# A nanobody against a strand edge of a Nocardia YbaB/EbfC protein

An exposed β-strand poses a mixed chemical problem. Its backbone offers hydrogen bonds in a fixed geometry, while its side chains may be oily at one position and charged at the next, and a partner must compensate for the water it strips from each polar group. The site considered here, on a YbaB/EbfC DNA-binding family protein from Nocardia, has a strand of alternating leucines and acidic residues that leads into a helical region.

Target sequence: MIGEQWAQLEAAAHARLGHIRQLSDDLADIRIRHTAAGGSVTVTVDGAANLLDLELSEYISQMSPTEFARTVTDTAAAAARLALARRAALIEEFNGQMNSQR

Starting nanobody (VHH): DVQLVESGGGLVQPGGSLRLSCAASGFTVSSGVMGWFRQAPGKEREFIGAIIGSEGYTFYAVSEWGRFTISRDNSKNTLYLQMNSLRPEDTAVYYCAANRRLRLSRLGDFDYWGQGTLVTVSS

This is the structural model for those sequences.
Amino acid sequence: MIGEQWAQLEAAAHARLGHIRQLSDDLADIRIRHTAAGGSVTVTVDGAANLLDLELSEYISQMSPTEFARTVTDTAAAAARLALARRAALIEEFNGQMNSQR
Amino acid sequence: DVQLVESGGGLVQPGGSLRLSCAASGFTVSSGVMGWFRQAPGKEREFIGAIIGSEGYTFYAVSEWGRFTISRDNSKNTLYLQMNSLRPEDTAVYYCAANRRLRLSRLGDFDYWGQGTLVTVSS
Repeated sequence: MIGEQWAQLEAAAHARLGHIRQLSDDLADIRIRHTAAGGSVTVTVDGAANLLDLELSEYISQMSPTEFARTVTDTAAAAARLALARRAALIEEFNGQMNSQR
Repeated sequence: DVQLVESGGGLVQPGGSLRLSCAASGFTVSSGVMGWFRQAPGKEREFIGAIIGSEGYTFYAVSEWGRFTISRDNSKNTLYLQMNSLRPEDTAVYYCAANRRLRLSRLGDFDYWGQGTLVTVSS
């Protein structure tokens, strides 16, 4: 009896810790690669929207400095929106999992 | 056979200025991406900034707040880092890096690296 109750409590605690660890891992693994301007600008951000990579094609040589700055900024902003959306979706999924547990 | 050789490091007082040089051979400084990184003792390597393509567009890490300026001299095939208002926290080994492709990575995914030059900011 006591051994069964302990095992049940331990399994429930382990399951909840497992969900928390999974969310932490999923958030840490968010990487959004977003390409714009016909393939000329690719940006990669993490789940906090930190800029990790910027890759450009040789077509950027045909842009004015103003057009280049706007294109990079818009691409990064789009990537950031996608990263935050992914983060929100993961948090919503986690909340659903925690609510369904006993 | 690409070589990047940093120079200009040394001891400087807080508030001082220093210009680092990166002489390139086997790589044309205007044809790809060149950047500066630094690594302080016990810390991760940190992106400072980069200069991209023949137009020379520059990108800087936000943390630098405009104290550092990247430039190049194509005729000498040399990249520069001008550092002003230096602080003890700027003490690090400074590295020059390059890619032939137009890709910069804040995580340091660069094909070619220099050996580094030490900058010490201390009173």

Residues are numbered sequentially along each chain, without an antibody numbering scheme. All structures and outcomes here are computed predictions, with no measured affinities behind them. Each mutant is compared with the parent sequence, meaning the best design up to that point.

In the starting model, binder CDR3 residues L102, L104 and R106 form backbone hydrogen bonds with target L56, L54 and L52, respectively. CDR2 lies against the strand and the neighboring helical region.

## R103I

Binder R103 forms a salt bridge with target D53 and rests against target E55. Replacing it with isoleucine is predicted to be severely damaging, and the mutant has no reliable modelled pose. A likely reason is that a short hydrocarbon cannot offset the charge of two acidic neighbors.

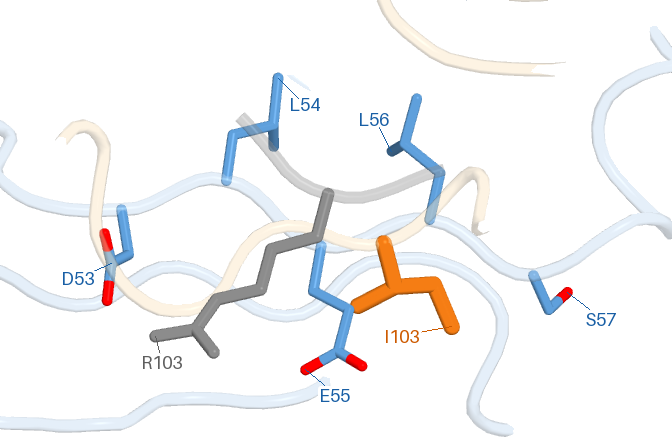
R103I is laid onto the parent's pose near target D53 to S57, with the old side chain gray, the new one orange and target residues blue. Each close-up shows one of several predicted models, with close polar atoms joined by dashes; the description keeps to bonds found in a majority of the models.

## S105D

This change puts aspartate in place of binder S105, which hydrogen-bonds to target D53. It is computed to be highly unfavorable. No convincing complex emerges, plausibly because the new carboxylate would repel that of target D53.

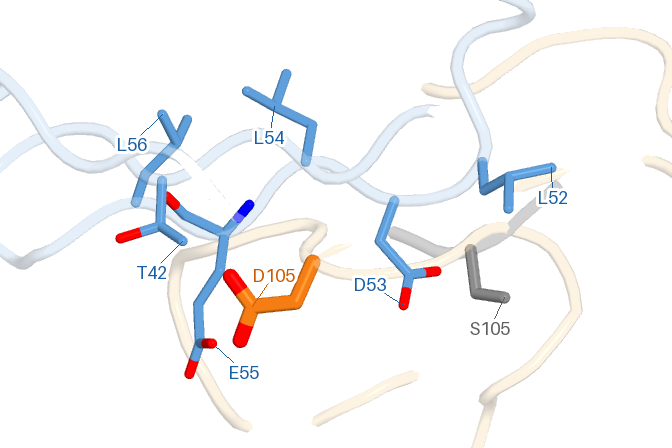
S105D is superimposed on the parent's pose, with target T42 and L52 to L56.

## L102I, R103G and L104M

Binder L102 and L104 meet target L56 and L54 through both backbone and side chain, and between them R103 pairs with target D53. Changing the three to isoleucine, glycine and methionine, in sequence order, is predicted to be very damaging. The nanobody can no longer be placed with confidence. Loss of the charge and a looser backbone may contribute, but the changes cannot be separated.

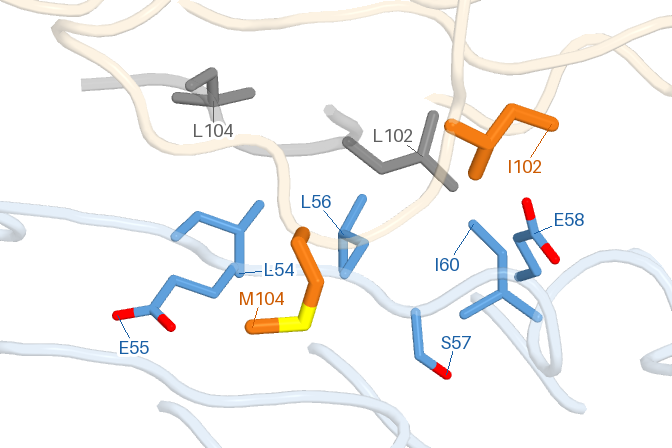
L102I and L104M appear beside target L54 to E58 and I60.

## Y57N

In CDR2, binder Y57 hydrogen-bonds to the backbone of target M63 and lies against target P65 and F68. Asparagine here is computed to be unfavorable, and the pose becomes uncertain. Although an amide can form hydrogen bonds, it probably lacks the reach and broad face of the tyrosine ring.

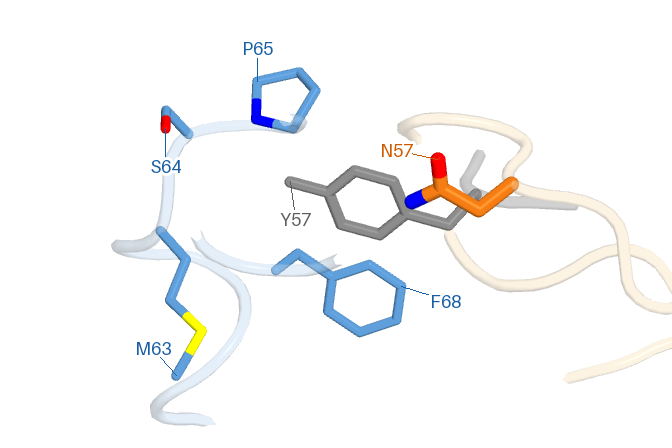
Y57N is shown with target M63, S64, P65 and F68.

## L104V

Binder L104 pairs with the backbone of target L54 and also packs against that residue. Shortening it to valine is predicted to be advantageous, and V104 enters the parent sequence.

Valine keeps the backbone bond but gives up the packing, while binder R106 gains contact with target L52. Its β-branched shape favors an extended backbone, and its smaller bulk may let the two strands settle together.

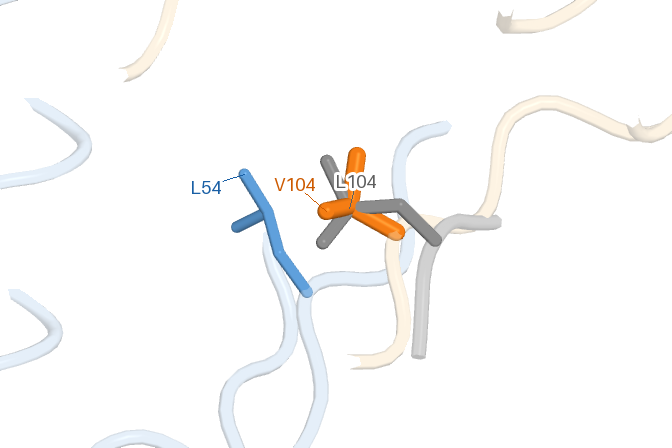
L104V is shown opposite target L54.

## R103I alongside V104

In the new parent sequence, binder R103 still pairs with target D53 and touches target E55. Isoleucine in this setting is computed to be unfavorable. This time a pose survives, in which I103 retains the contact with target E55 but has no salt bridge. That supports the inference that arginine's charge matters here.

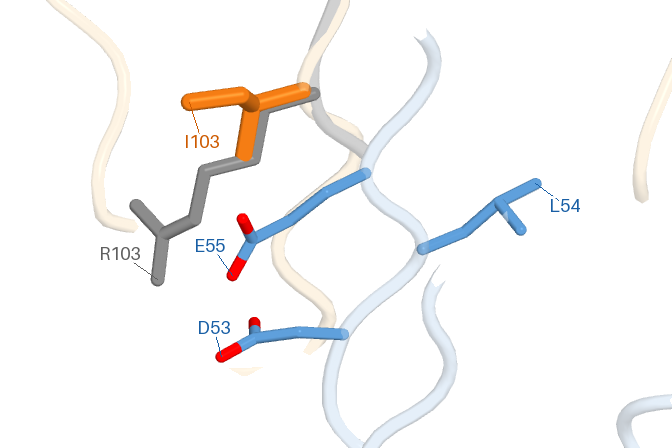
R103I is shown with target D53, L54 and E55.

## S54R, E55G and L107G

Of the binder residues changed here, S54 has no persistent target contact, E55 lies against target S61, and L107 grazes target L52. The combination is predicted to be advantageous, and all three changes are carried forward.

Neither R54 nor G55 of the binder makes a lasting contact, and G107 only brushes target L52, so the contacts do not explain the gain. One possibility is that a more positive CDR2 suits this acidic site.

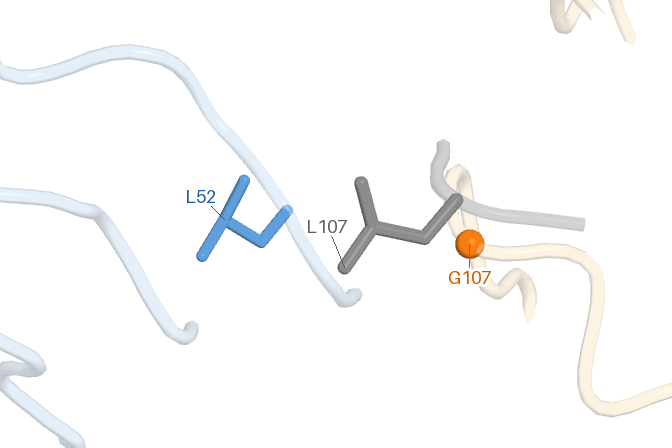
L107G is shown near target L52.

## G107L

Binder G107, in marginal contact with target L52, returns to leucine. The change is predicted to be tolerated, with essentially no difference, and the parent sequence keeps glycine. Leucine touches the target just as lightly. The preceding gain therefore probably comes from S54R, E55G or both.

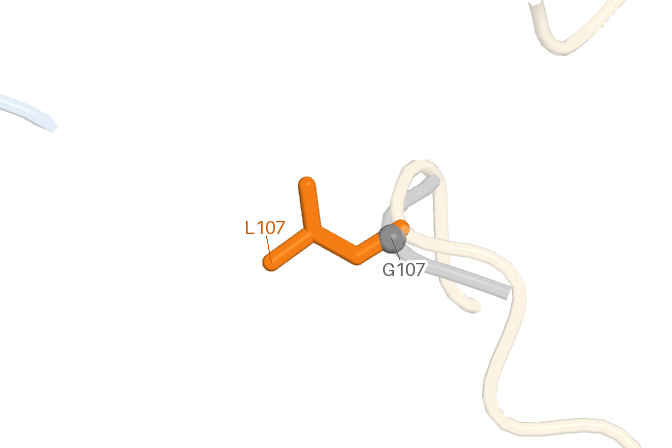
G107L is shown with no target residue close enough to be drawn.

## R103I, V104L and R106K

Binder R103 supplies the salt bridge to target D53, and V104 pairs with the backbone of target L54. Binder R106 bonds to the backbones of target L51 and L52 and leans on the latter. Changing all three is computed to be strongly unfavorable.

The backbone pairing at 104 and 106 persists, but the salt bridge and the bond to target L51 disappear, and binder F59 shifts from target L51 to F68. Both I103 and L104 fare worse in single comparisons, so their costs may accumulate. The share due to lysine is unknown.

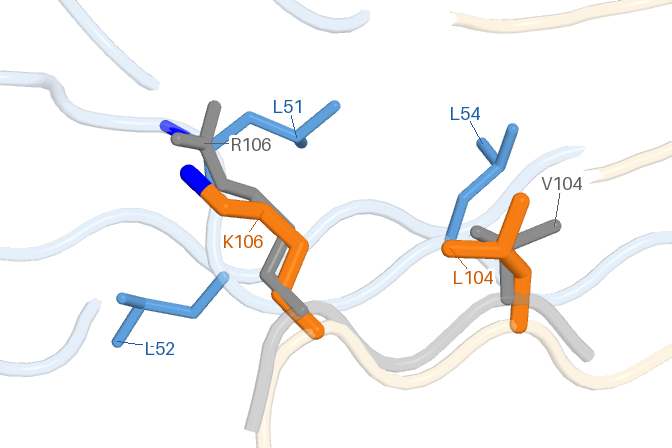
R106K and V104L appear with target L51, L52 and L54.

## Y57W

Binder Y57 now hydrogen-bonds to the backbones of target I60 and M63 and nestles among target I60, P65 and F68. Enlarging it to tryptophan is predicted to be damaging. The indole still touches target I60 and F68 but loses P65 and both hydrogen bonds. Taken with Y57N, this suggests that the site suits a ring with a hydroxyl at its tip.

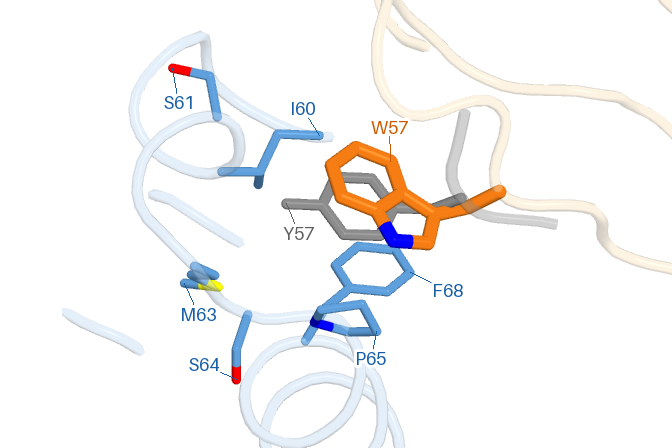
Y57W is shown among target I60, S61, M63, S64, P65 and F68.

## R106Y

Tyrosine replaces binder R106, which bonds to the backbones of target L51 and L52 and packs against L52. The exchange is computed to be about neutral, so arginine stays.

Y106 keeps the backbone bond to target L52 and contacts both leucines, but loses the bond to L51. Elsewhere, binder F59 gains target V72 and binder L102 loses target I60. These gains and losses may roughly cancel.

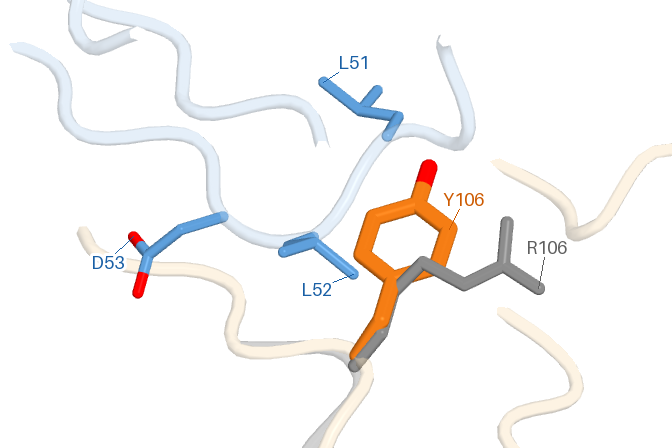
R106Y is shown beside target L51, L52 and D53.

## Y57G, F59K and V104S

Binder Y57 engages the target's helical region, F59 touches target L51, and V104 pairs with target L54. Substituting glycine, lysine and serine is predicted to be severely damaging, and no dependable pose remains. Removing two aromatic rings and a strand-favoring residue probably weakens both loops' hold, though no single change can be blamed.

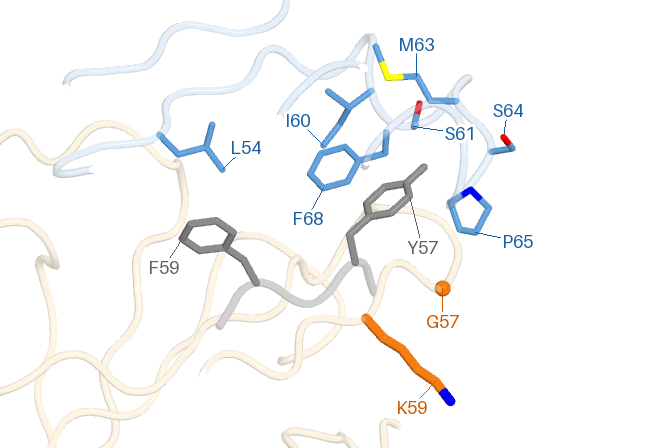
Y57G and F59K are laid onto the parent's pose, with target L54, I60, S61, M63, S64, P65 and F68.

## V104I

Binder V104 meets target L54 through a backbone hydrogen bond, and isoleucine lengthens its side chain by one carbon. The mutant is computed to be unfavorable.

I104 keeps the bond and adds packing against target L54, and binder R101 gains a salt bridge with target E55. However, binder Y57 loses its hydrogen bond to target I60. The extra bulk may disturb the fit elsewhere, a reminder that added contacts need not improve an interface.

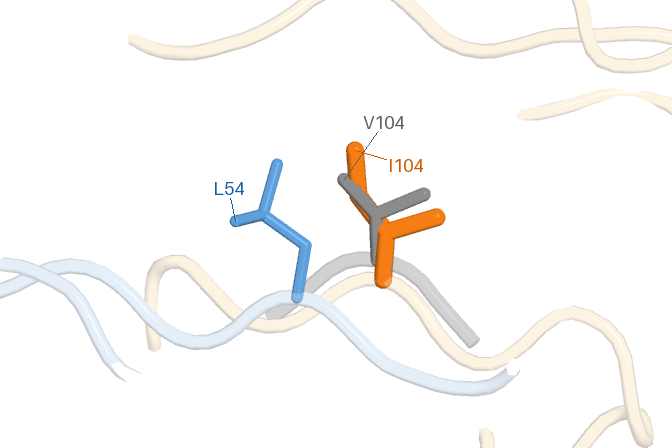
V104I is shown opposite target L54.

## V104G

Glycine removes the side chain of binder V104, the backbone partner of target L54. This is predicted to be highly damaging and leaves the binding geometry unresolved. Glycine has the atoms needed for the hydrogen bond, but its flexibility probably makes an ordered strand more costly. The position appears to need some rigidity without the bulk of leucine or isoleucine.

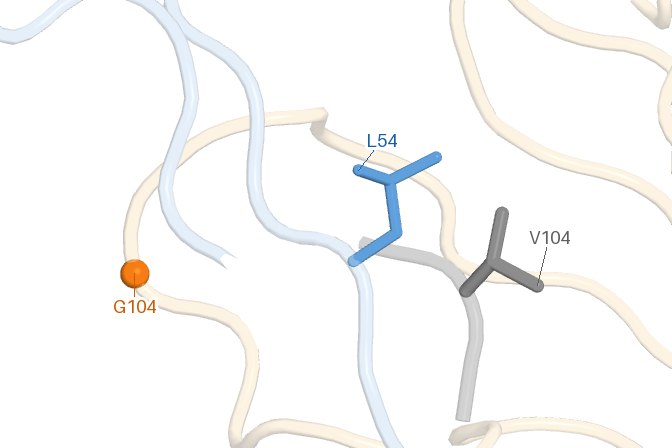
V104G is superimposed on the parent's pose beside target L54.

## L102P, R103S and R106K

Binder L102 pairs with the backbone of target L56 and contacts target L56, E58 and I60. Binder R103 bridges to target D53, and R106 holds target L51 and L52. Proline, serine and lysine at these positions are together computed to be very unfavorable, with no trustworthy pose. Proline lacks the backbone NH used in strand pairing and serine cannot form a salt bridge, so either could contribute.

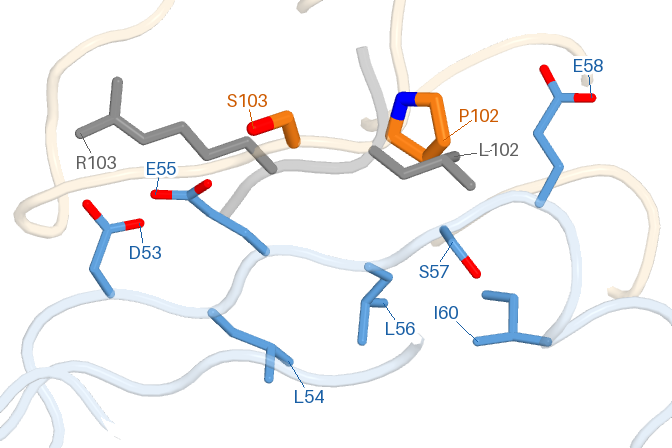
L102P and R103S are laid onto the parent's pose, with target D53 to E58 and I60.

## R106L

Leucine replaces binder R106, which rests on target L52 and bonds to the backbones of target L51 and L52. The change is predicted to be advantageous and joins the parent sequence.

L106 gives up the bond to target L51, retains the backbone pairing and packs against both leucines. Tyrosine touches the same residues without a net gain, so leucine's compact, wholly nonpolar shape may fit this patch better.

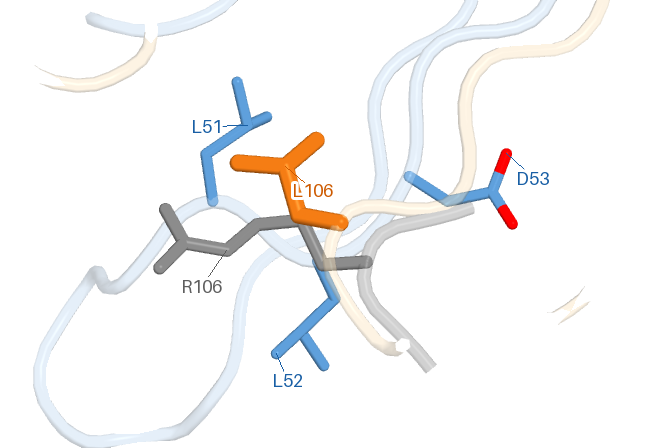
R106L is shown beside target L51, L52 and D53.

## L102F, V104L and S105R

Binder L102 lies against target L56, E58 and I60, V104 pairs with target L54, and S105 now only skims target L52 and D53. Enlarging all three is computed to be strongly unfavorable, and the mutant has no well-defined pose. Crowding along the paired strands is a plausible cause, although only leucine at 104 has been compared on its own.

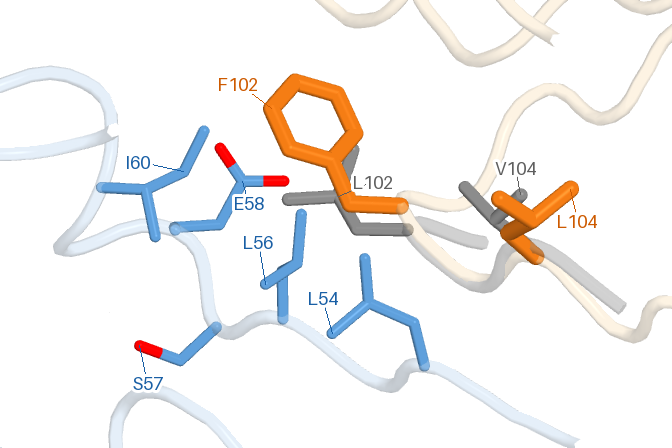
L102F and V104L appear with target L54, L56, S57, E58 and I60.

## The design with S54R, E55G, L104V, R106L and L107G

The best design overall has this sequence: DVQLVESGGGLVQPGGSLRLSCAASGFTVSSGVMGWFRQAPGKEREFIGAIIGRGGYTFYAVSEWGRFTISRDNSKNTLYLQMNSLRPEDTAVYYCAANRRLRVSLGGDFDYWGQGTLVTVSS

It is predicted to be far more favorable than the starting nanobody, though confidence in its modelled interface is moderate.

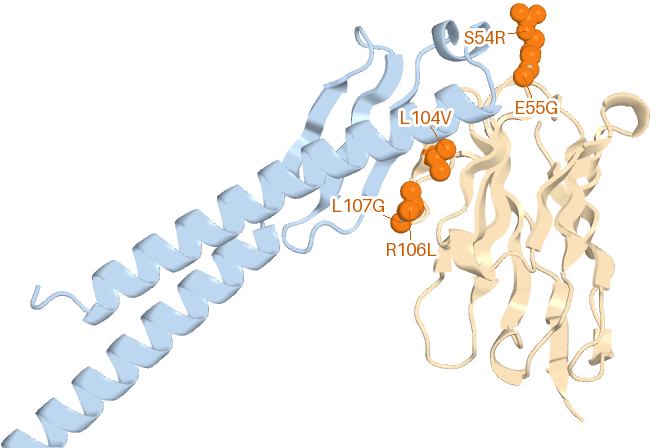
The whole complex shows the target in pale blue and the binder in pale orange, with side chains that differ from the start as orange spheres.

## What this target wants from a binder

The predictions favor a CDR3 that extends the target's sheet, with binder positions 102, 104 and 106 bonded to the backbones of target L56, L54 and L52. Valine is the best residue tried at 104, and leucine the best at 106, where it covers target L51 and L52. Leucine also packs broadly at 102, though its replacements come only in combinations. Between these nonpolar residues, arginine at 103 answers the charge of target D53.

In CDR2, the models favor tyrosine at 57, which combines ring packing with hydrogen bonds to the backbones of target I60 and M63. Binder I52 and F59 add nonpolar contact with the target's leucines. Binder R54 and G55 appear helpful as a pair, for uncertain reasons, while position 107 accepts glycine or leucine.

The predictions argue against aspartate at binder position 105, loss of the positive charge at 103, glycine or side chains larger than valine at 104, and replacements at 57 that give up the phenol ring.